Target, a DUF2799 domain-containing protein from Vibrio: MKHLLLSLTFFVLAGCASQNDLPKTNDASVWETYGKDQAAQGHIELTKEQLIEQKSDINNEAVQAYHQGYMVGQNQYCSQNPSALGRSGEYYRGICDDIDPYFRKRYLDSSSDHARGM

Starting design, a 79-residue minibinder: DSELNNLFFELIMRYAQRVRAEIRRNGGKVSIRDVARRLEEIARNFIRKHGLNEYELYRLRNMIKSVLRYIRRALEDAQ

Structure prediction before any mutation:
Amino acid sequence: MKHLLLSLTFFVLAGCASQNDLPKTNDASVWETYGKDQAAQGHIELTKEQLIEQKSDINNEAVQAYHQGYMVGQNQYCSQNPSALGRSGEYYRGICDDIDPYFRKRYLDSSSDHARGM
Amino acid sequence: DSELNNLFFELIMRYAQRVRAEIRRNGGKVSIRDVARRLEEIARNFIRKHGLNEYELYRLRNMIKSVLRYIRRALEDAQ
């Protein structure tokens, strides 16, 4: 029981600033912007199933717009210098792993330098 | 970032939008193999026209991967 409560609390804390802001409309331009902003912040892409779980009346156009906007933001996020990201101390969620296999390695190599440079 | 990389991304995004529209019209009967071939043609023409450095070429390949993942996702969602 305590471990389940801690897991739920941890999950909510890890995603609450971003996940609680899902658009309430089916407006495609709103969803495209949301997807772009989520990716630019380094958040993992939600699947169609996950989107339906959080907004049961989401339509296919909104889902497609979300994924398109996410791709734009992902390109922006993954174009940054991974070594600079690691030195900054920012947490890397793995958003680039499937499109740039060297990003995580370069991020991890530089993240130990951050701990001592503070 | 490189202006050439930004220009290339704009180019393949316009193509991706046309493919998305085709997926909606055809219920997902768009060939991913044809999309990949078209992206490679767009890339080859762009590289031939512009002098790209090593980093710009690396980013260009990553952008193609990103668009292909998006199109594959859109095809799956249309089924």

The site centers on a helical stretch of the target from Gln64 to Ser79, flanked by Glu45, Lys48 and the segment from Asp98 to Asp100. The binder meets it with its first and third helices. All structures and binding effects here are computed rather than measured, so they may be mistaken.

## Variant 1: V67A and Y70A

If V67A and Y70A are introduced, binding is predicted to weaken sharply. In the third helix of the parent sequence, Val67 rests on the target's Met71, while Tyr70 lies against His67, Gln68 and Met71 and hydrogen-bonds to Gln68. With both cut back to alanine, no reliable complex emerges. Lost packing is the likely cause, though the two effects can't be separated.

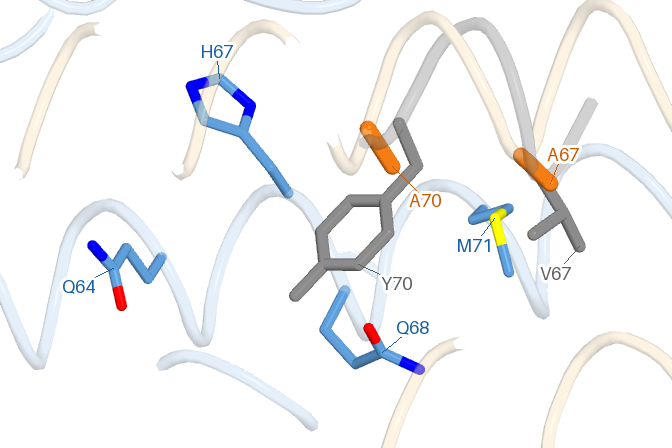
Y70A and V67A, with old side chains gray, new ones orange, and the target's Gln64, His67, Gln68 and Met71 blue. Each close-up shows one of several predicted models, with close polar atoms joined by dashes; the discussion ignores those that don't recur across predictions.

## Variant 2: F9L and V67I

F9L with V67I is predicted to be unfavorable for binding. In the first helix, Phe9 covers the target's Val72 and Asn75, whereas leucine trades Val72 for Gln76. Ile67 touches the target's Met71 just as valine does. Losing the broad ring may be the cost, but neither mutation is isolated here.

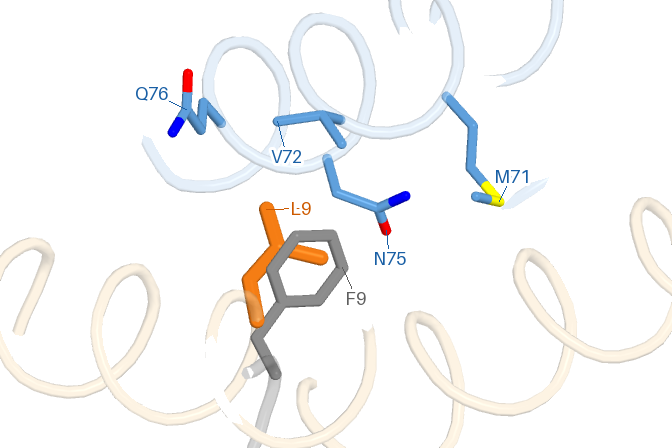
F9L beside the target's Met71, Val72, Asn75 and Gln76.

## Variant 3: Y70F

Basically, Y70F pushes predicted binding far upward. Removing the hydroxyl gives up the hydrogen bond to the target's Gln68, but the ring keeps its packing and adds Gln64. The binder's Asp1, Asn6 and Phe9 also gain contacts, with the target's Ser79, Asn75 and Met71 respectively. The benefit may therefore reflect how the whole interface settles. This becomes the parent sequence.

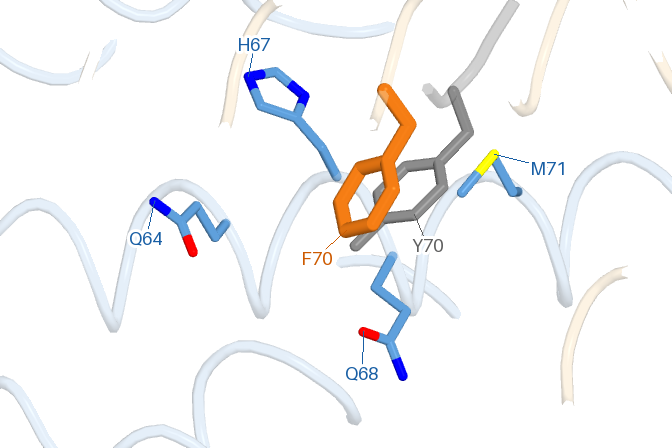
Y70F beside the target's Gln64, His67, Gln68 and Met71.

## Variant 4: M63Q

The M63Q variant is predicted to be a much worse binder than the parent sequence. Met63, in the third helix, only grazes the target's Asn75, and glutamine hydrogen-bonds to it. However, the binder's Asp1, Arg59 and Phe70 each lose a contact. Perhaps the nonpolar methionine supports the surrounding packing in a way an amide cannot.

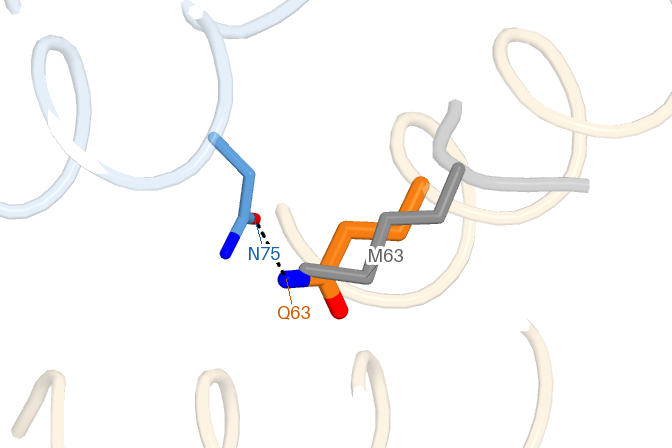
M63Q beside the target's Asn75.

## Variant 5: D1L and V67I

With D1L and V67I applied, binding is expected to stay about the same. At the binder's N-terminus, leucine still touches the target's Ser79 but lacks the backbone hydrogen bond that Asp1 makes. The larger Ile67 sits more firmly on the target's Met71. The effects may be small or may cancel, and neither mutation is kept.

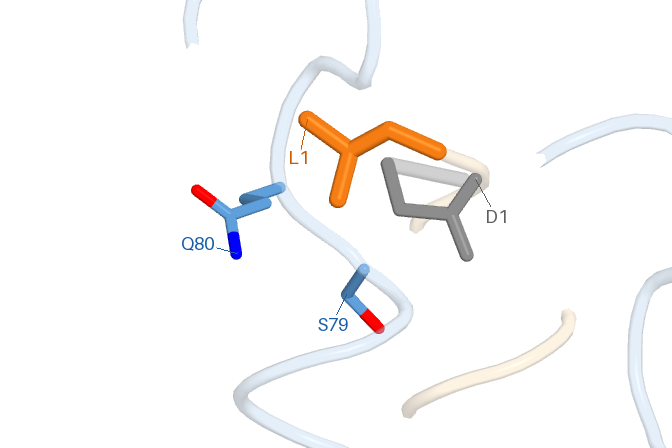
D1L beside the target's Ser79 and Gln80.

## Variant 6: V67T

If V67T is introduced, binding is predicted to weaken. Valine only brushes the target's Met71, and threonine makes no lasting contact at all. The two are similar in shape, so swapping a methyl for a hydroxyl probably hurts because this spot prefers a nonpolar group.

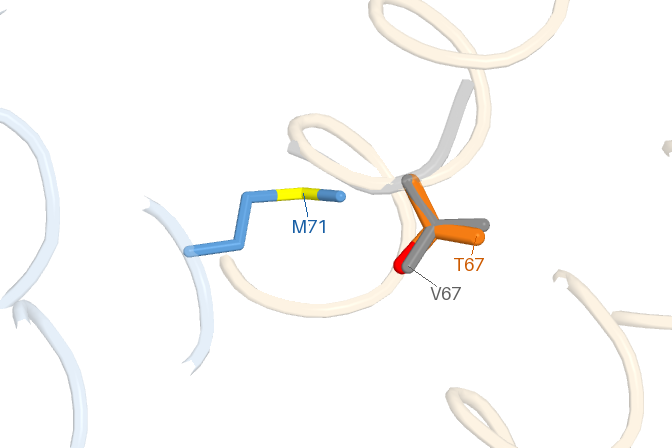
V67T beside the target's Met71.

## Variant 7: D1E and D77E

D1E with D77E is computed to be strongly unfavorable. Both keep their charge and grow by one methylene. Glu1 lets go of the target's Ser79. Near the end of the third helix, Glu77 retains aspartate's salt bridge to the target's Lys48 and hydrogen bond to Gln64, but leaves Asn60. Either mutation could be responsible.

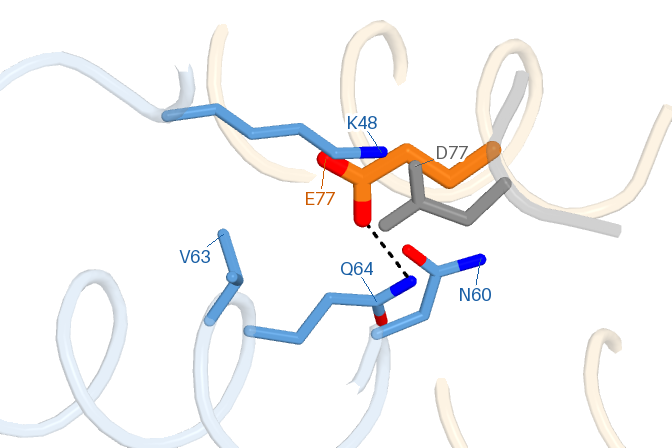
D77E beside the target's Lys48, Asn60, Val63 and Gln64.

## Variant 8: F9M

Basically, F9M pushes predicted binding far downward. In the parent sequence, Phe9 spans the target's Met71, Val72 and Asn75, while methionine reaches only Asn75. Like leucine earlier, it misses Val72, which suggests that this patch needs the breadth of a ring as well as hydrophobicity.

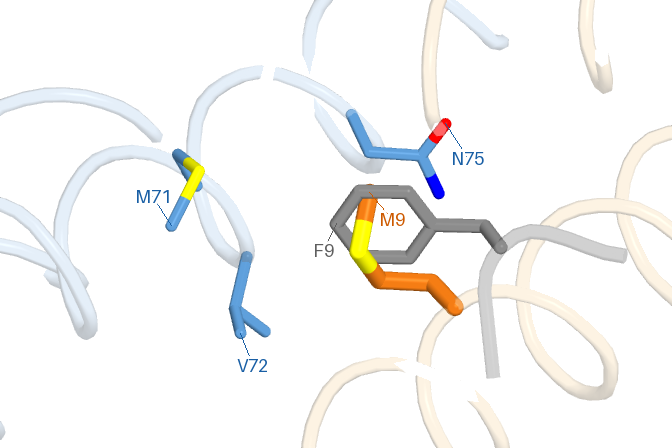
F9M beside the target's Met71, Val72 and Asn75.

## Variant 9: R20A

The R20A variant is modelled as a worse binder than the parent sequence. From the first helix, Arg20 hydrogen-bonds to the target's Gln64, Gln68 and Glu61 backbone. Alanine barely reaches Gln64 and has no side-chain donors, so the loss of this polar network is a plausible explanation.

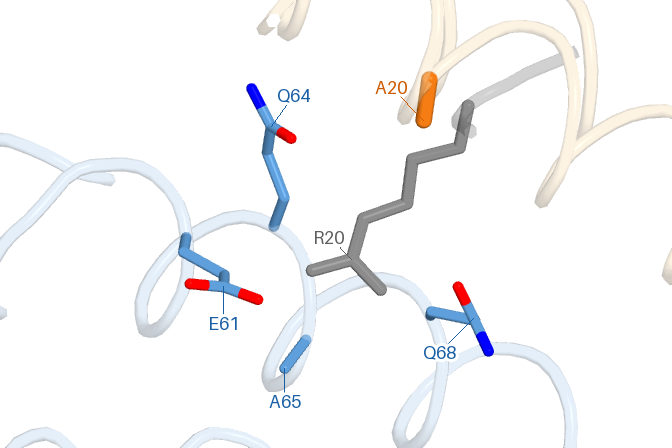
R20A beside the target's Glu61, Gln64, Ala65 and Gln68.

## Variant 10: R73I

With R73I applied, predicted binding is greatly reduced. Arg73, in the third helix, forms a salt bridge with the target's Glu45 and a hydrogen bond with His67. Isoleucine can lean on His67 but makes neither bond. This acidic edge of the site seems to want a long, positive partner.

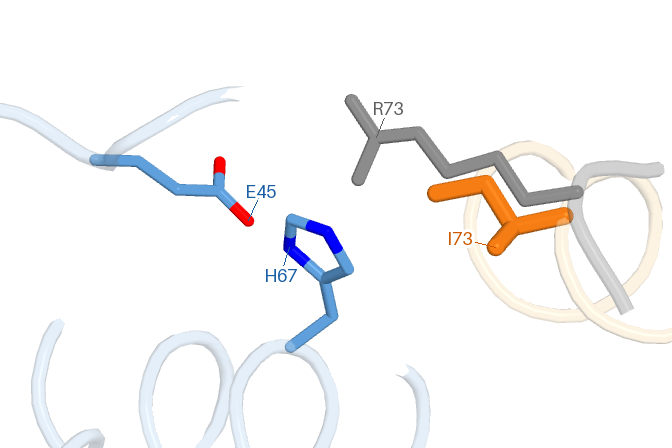
R73I beside the target's Glu45 and His67.

## Variant 11: R59Q and D77E

If R59Q and D77E are introduced, binding is expected to weaken sharply. Arg59, in the third helix, hydrogen-bonds to the target's Asn75 and lies against Ile99 and Asp100, whereas glutamine just skims Ser79. Glu77 has only faint contacts, with no salt bridge to the target's Lys48. The binder shifts position, and this pair alone can't show which mutation drives that.

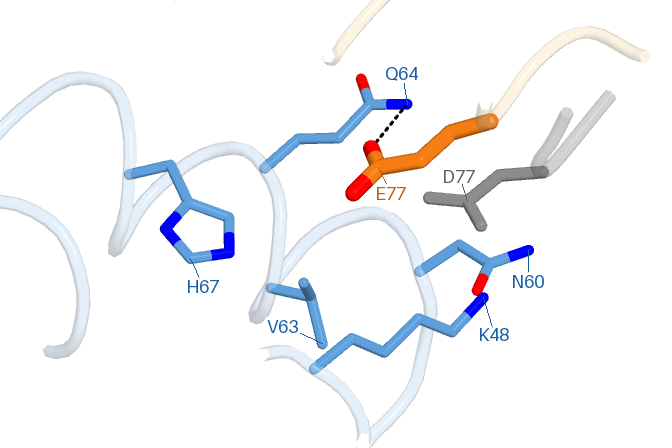
D77E beside the target's Lys48, Asn60, Val63, Gln64 and His67.

## Variant 12: F70E

F70E is predicted to be highly unfavorable. The ring that covers the target's Gln64, His67, Gln68 and Met71 gives way to a carboxylate, and no dependable binding mode is found. Glutamate offers less packing surface, and burying its charge is probably costly.

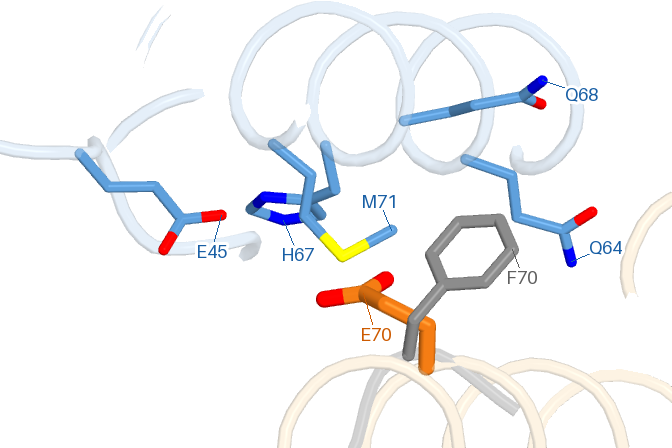
F70E beside the target's Glu45, Gln64, His67, Gln68 and Met71.

## Variant 13: R59Q

Basically, R59Q by itself pushes predicted binding far downward. Glutamine hydrogen-bonds to the target's Ser79 but abandons Asn75, Ile99 and Asp100, and the binder shifts again. Arginine's reach, and perhaps its charge near Asp100, seems to hold this end in place. R59Q could thus account for variant 11 without any help from D77E.

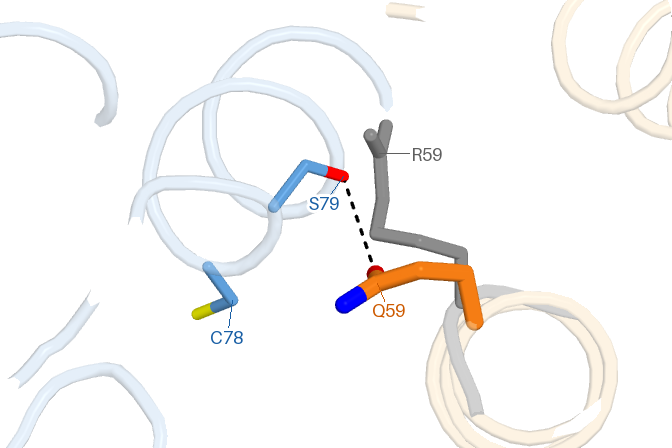
R59Q beside the target's Cys78 and Ser79, with the old binder laid onto the new pose.

## Variant 14: F70T

The F70T variant is predicted to be a far worse binder than the parent sequence. Without the ring against the target's Gln64, His67, Gln68 and Met71, there is again no convincing complex. Threonine is neutral, so charge is unlikely to be the whole story for F70E. The shared problem appears to be the missing aromatic surface.

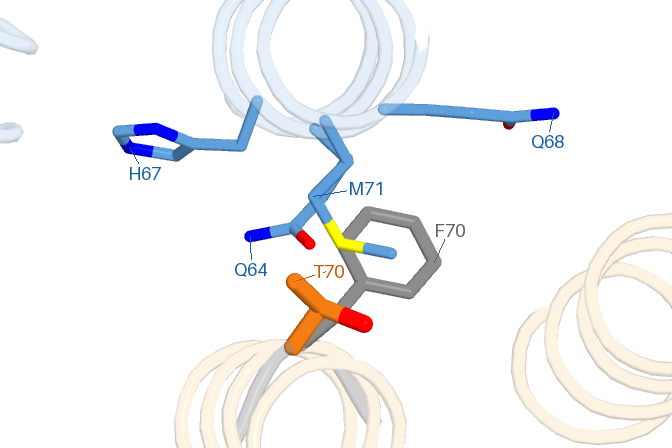
F70T beside the target's Gln64, His67, Gln68 and Met71.

## Variant 15: M13L and D77L

With M13L and D77L applied, predicted binding is enhanced. In the first helix, Leu13 touches the target's Val72 where methionine touches Met71. Leu77 gives up the salt bridge and instead nestles against the target's Lys48, Val63 and Gln64. Nonpolar packing may suit that corner better than an exposed ion pair, but the credit can't be divided. Both mutations enter the parent sequence.

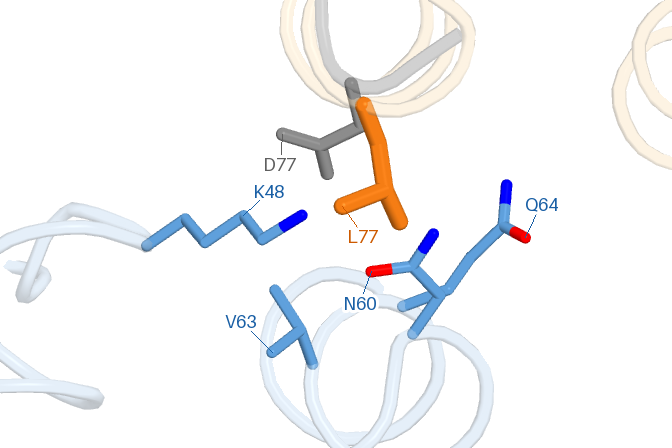
D77L beside the target's Lys48, Asn60, Val63 and Gln64, with the old binder laid onto the new pose.

## Variant 16: S66I

If S66I is introduced, binding is predicted to improve. Ser66, midway along the third helix, touches only the target's Ile99. Isoleucine keeps that contact and extends to Met71, Gln74 and Asn75, apparently filling a space that serine leaves open. The binder's Gln17 also gains a hydrogen bond to the target's Gln68, while its Asn62 loses one to Asp100. S66I is carried forward.

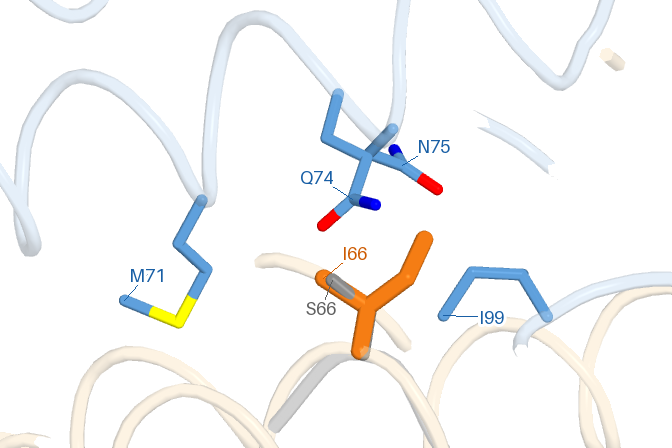
S66I beside the target's Met71, Gln74, Asn75 and Ile99.

## Variant 17: F70Y

F70Y is predicted to be roughly neutral. Tyrosine keeps the packing on the target's His67, Gln68 and Met71, and now hydrogen-bonds to Gln64. Given the large gain from Y70F earlier, the hydroxyl's effect seems to depend on the surrounding sequence, although the contacts don't settle why. The parent sequence keeps Phe70.

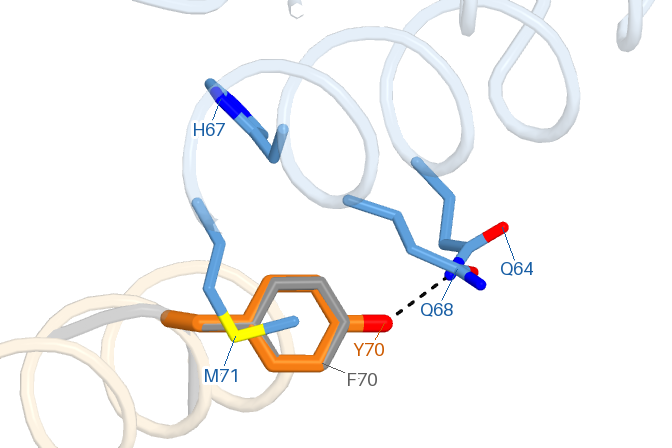
F70Y beside the target's Gln64, His67, Gln68 and Met71.

## Variant 18: R69S and R73Q

Basically, R69S with R73Q pushes predicted binding downward. In the parent sequence, both third-helix arginines form salt bridges with the target's Glu45. Ser69 has no persistent partner, Gln73 hydrogen-bonds to the target's Gln64 instead, and the binder moves. Losing the charge pairing is the likely cause, consistent with R73I, though Arg69's own share is unknown.

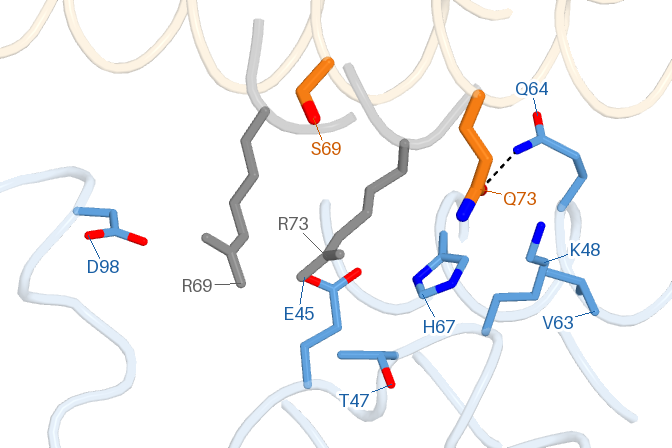
R73Q and R69S beside the target's Glu45, Thr47, Lys48, Val63, Gln64, His67 and Asp98.

## What the predictions favor

The best design overall is variant 16, which carries M13L, S66I, Y70F and D77L. It is predicted to bind far better than the starting design, with a confidently modelled interface.

Final sequence: DSELNNLFFELILRYAQRVRAEIRRNGGKVSIRDVARRLEEIARNFIRKHGLNEYELYRLRNMIKIVLRFIRRALELAQ

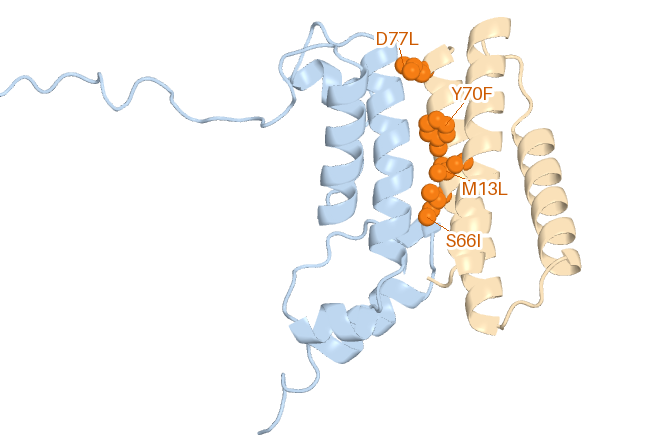
The final complex, with the target pale blue, the binder pale orange, and side chains that differ from the start as orange spheres.

The predictions favor a well-packed center around the target's Met71. Binder position 70 needs an aromatic ring, with Phe and Tyr about equal in the final background. Phe9 covers the target's Val72 and Asn75, and Ile66 fills the space between the target's Met71 and Ile99. Binder positions 63 and 67 do best nonpolar, and Leu13 and Leu77 are favored as a pair.

Around that center, the models favor long, positive side chains: Arg20 toward the target's Gln64, Arg59 toward Asn75, and Arg73 toward Glu45, probably helped by Arg69. Avoid shortening or neutralizing these arginines, removing either central ring, or making the packing positions polar. A new hydrogen bond is not enough by itself, since M63Q and R59Q each form one and both are predicted to bind much worse.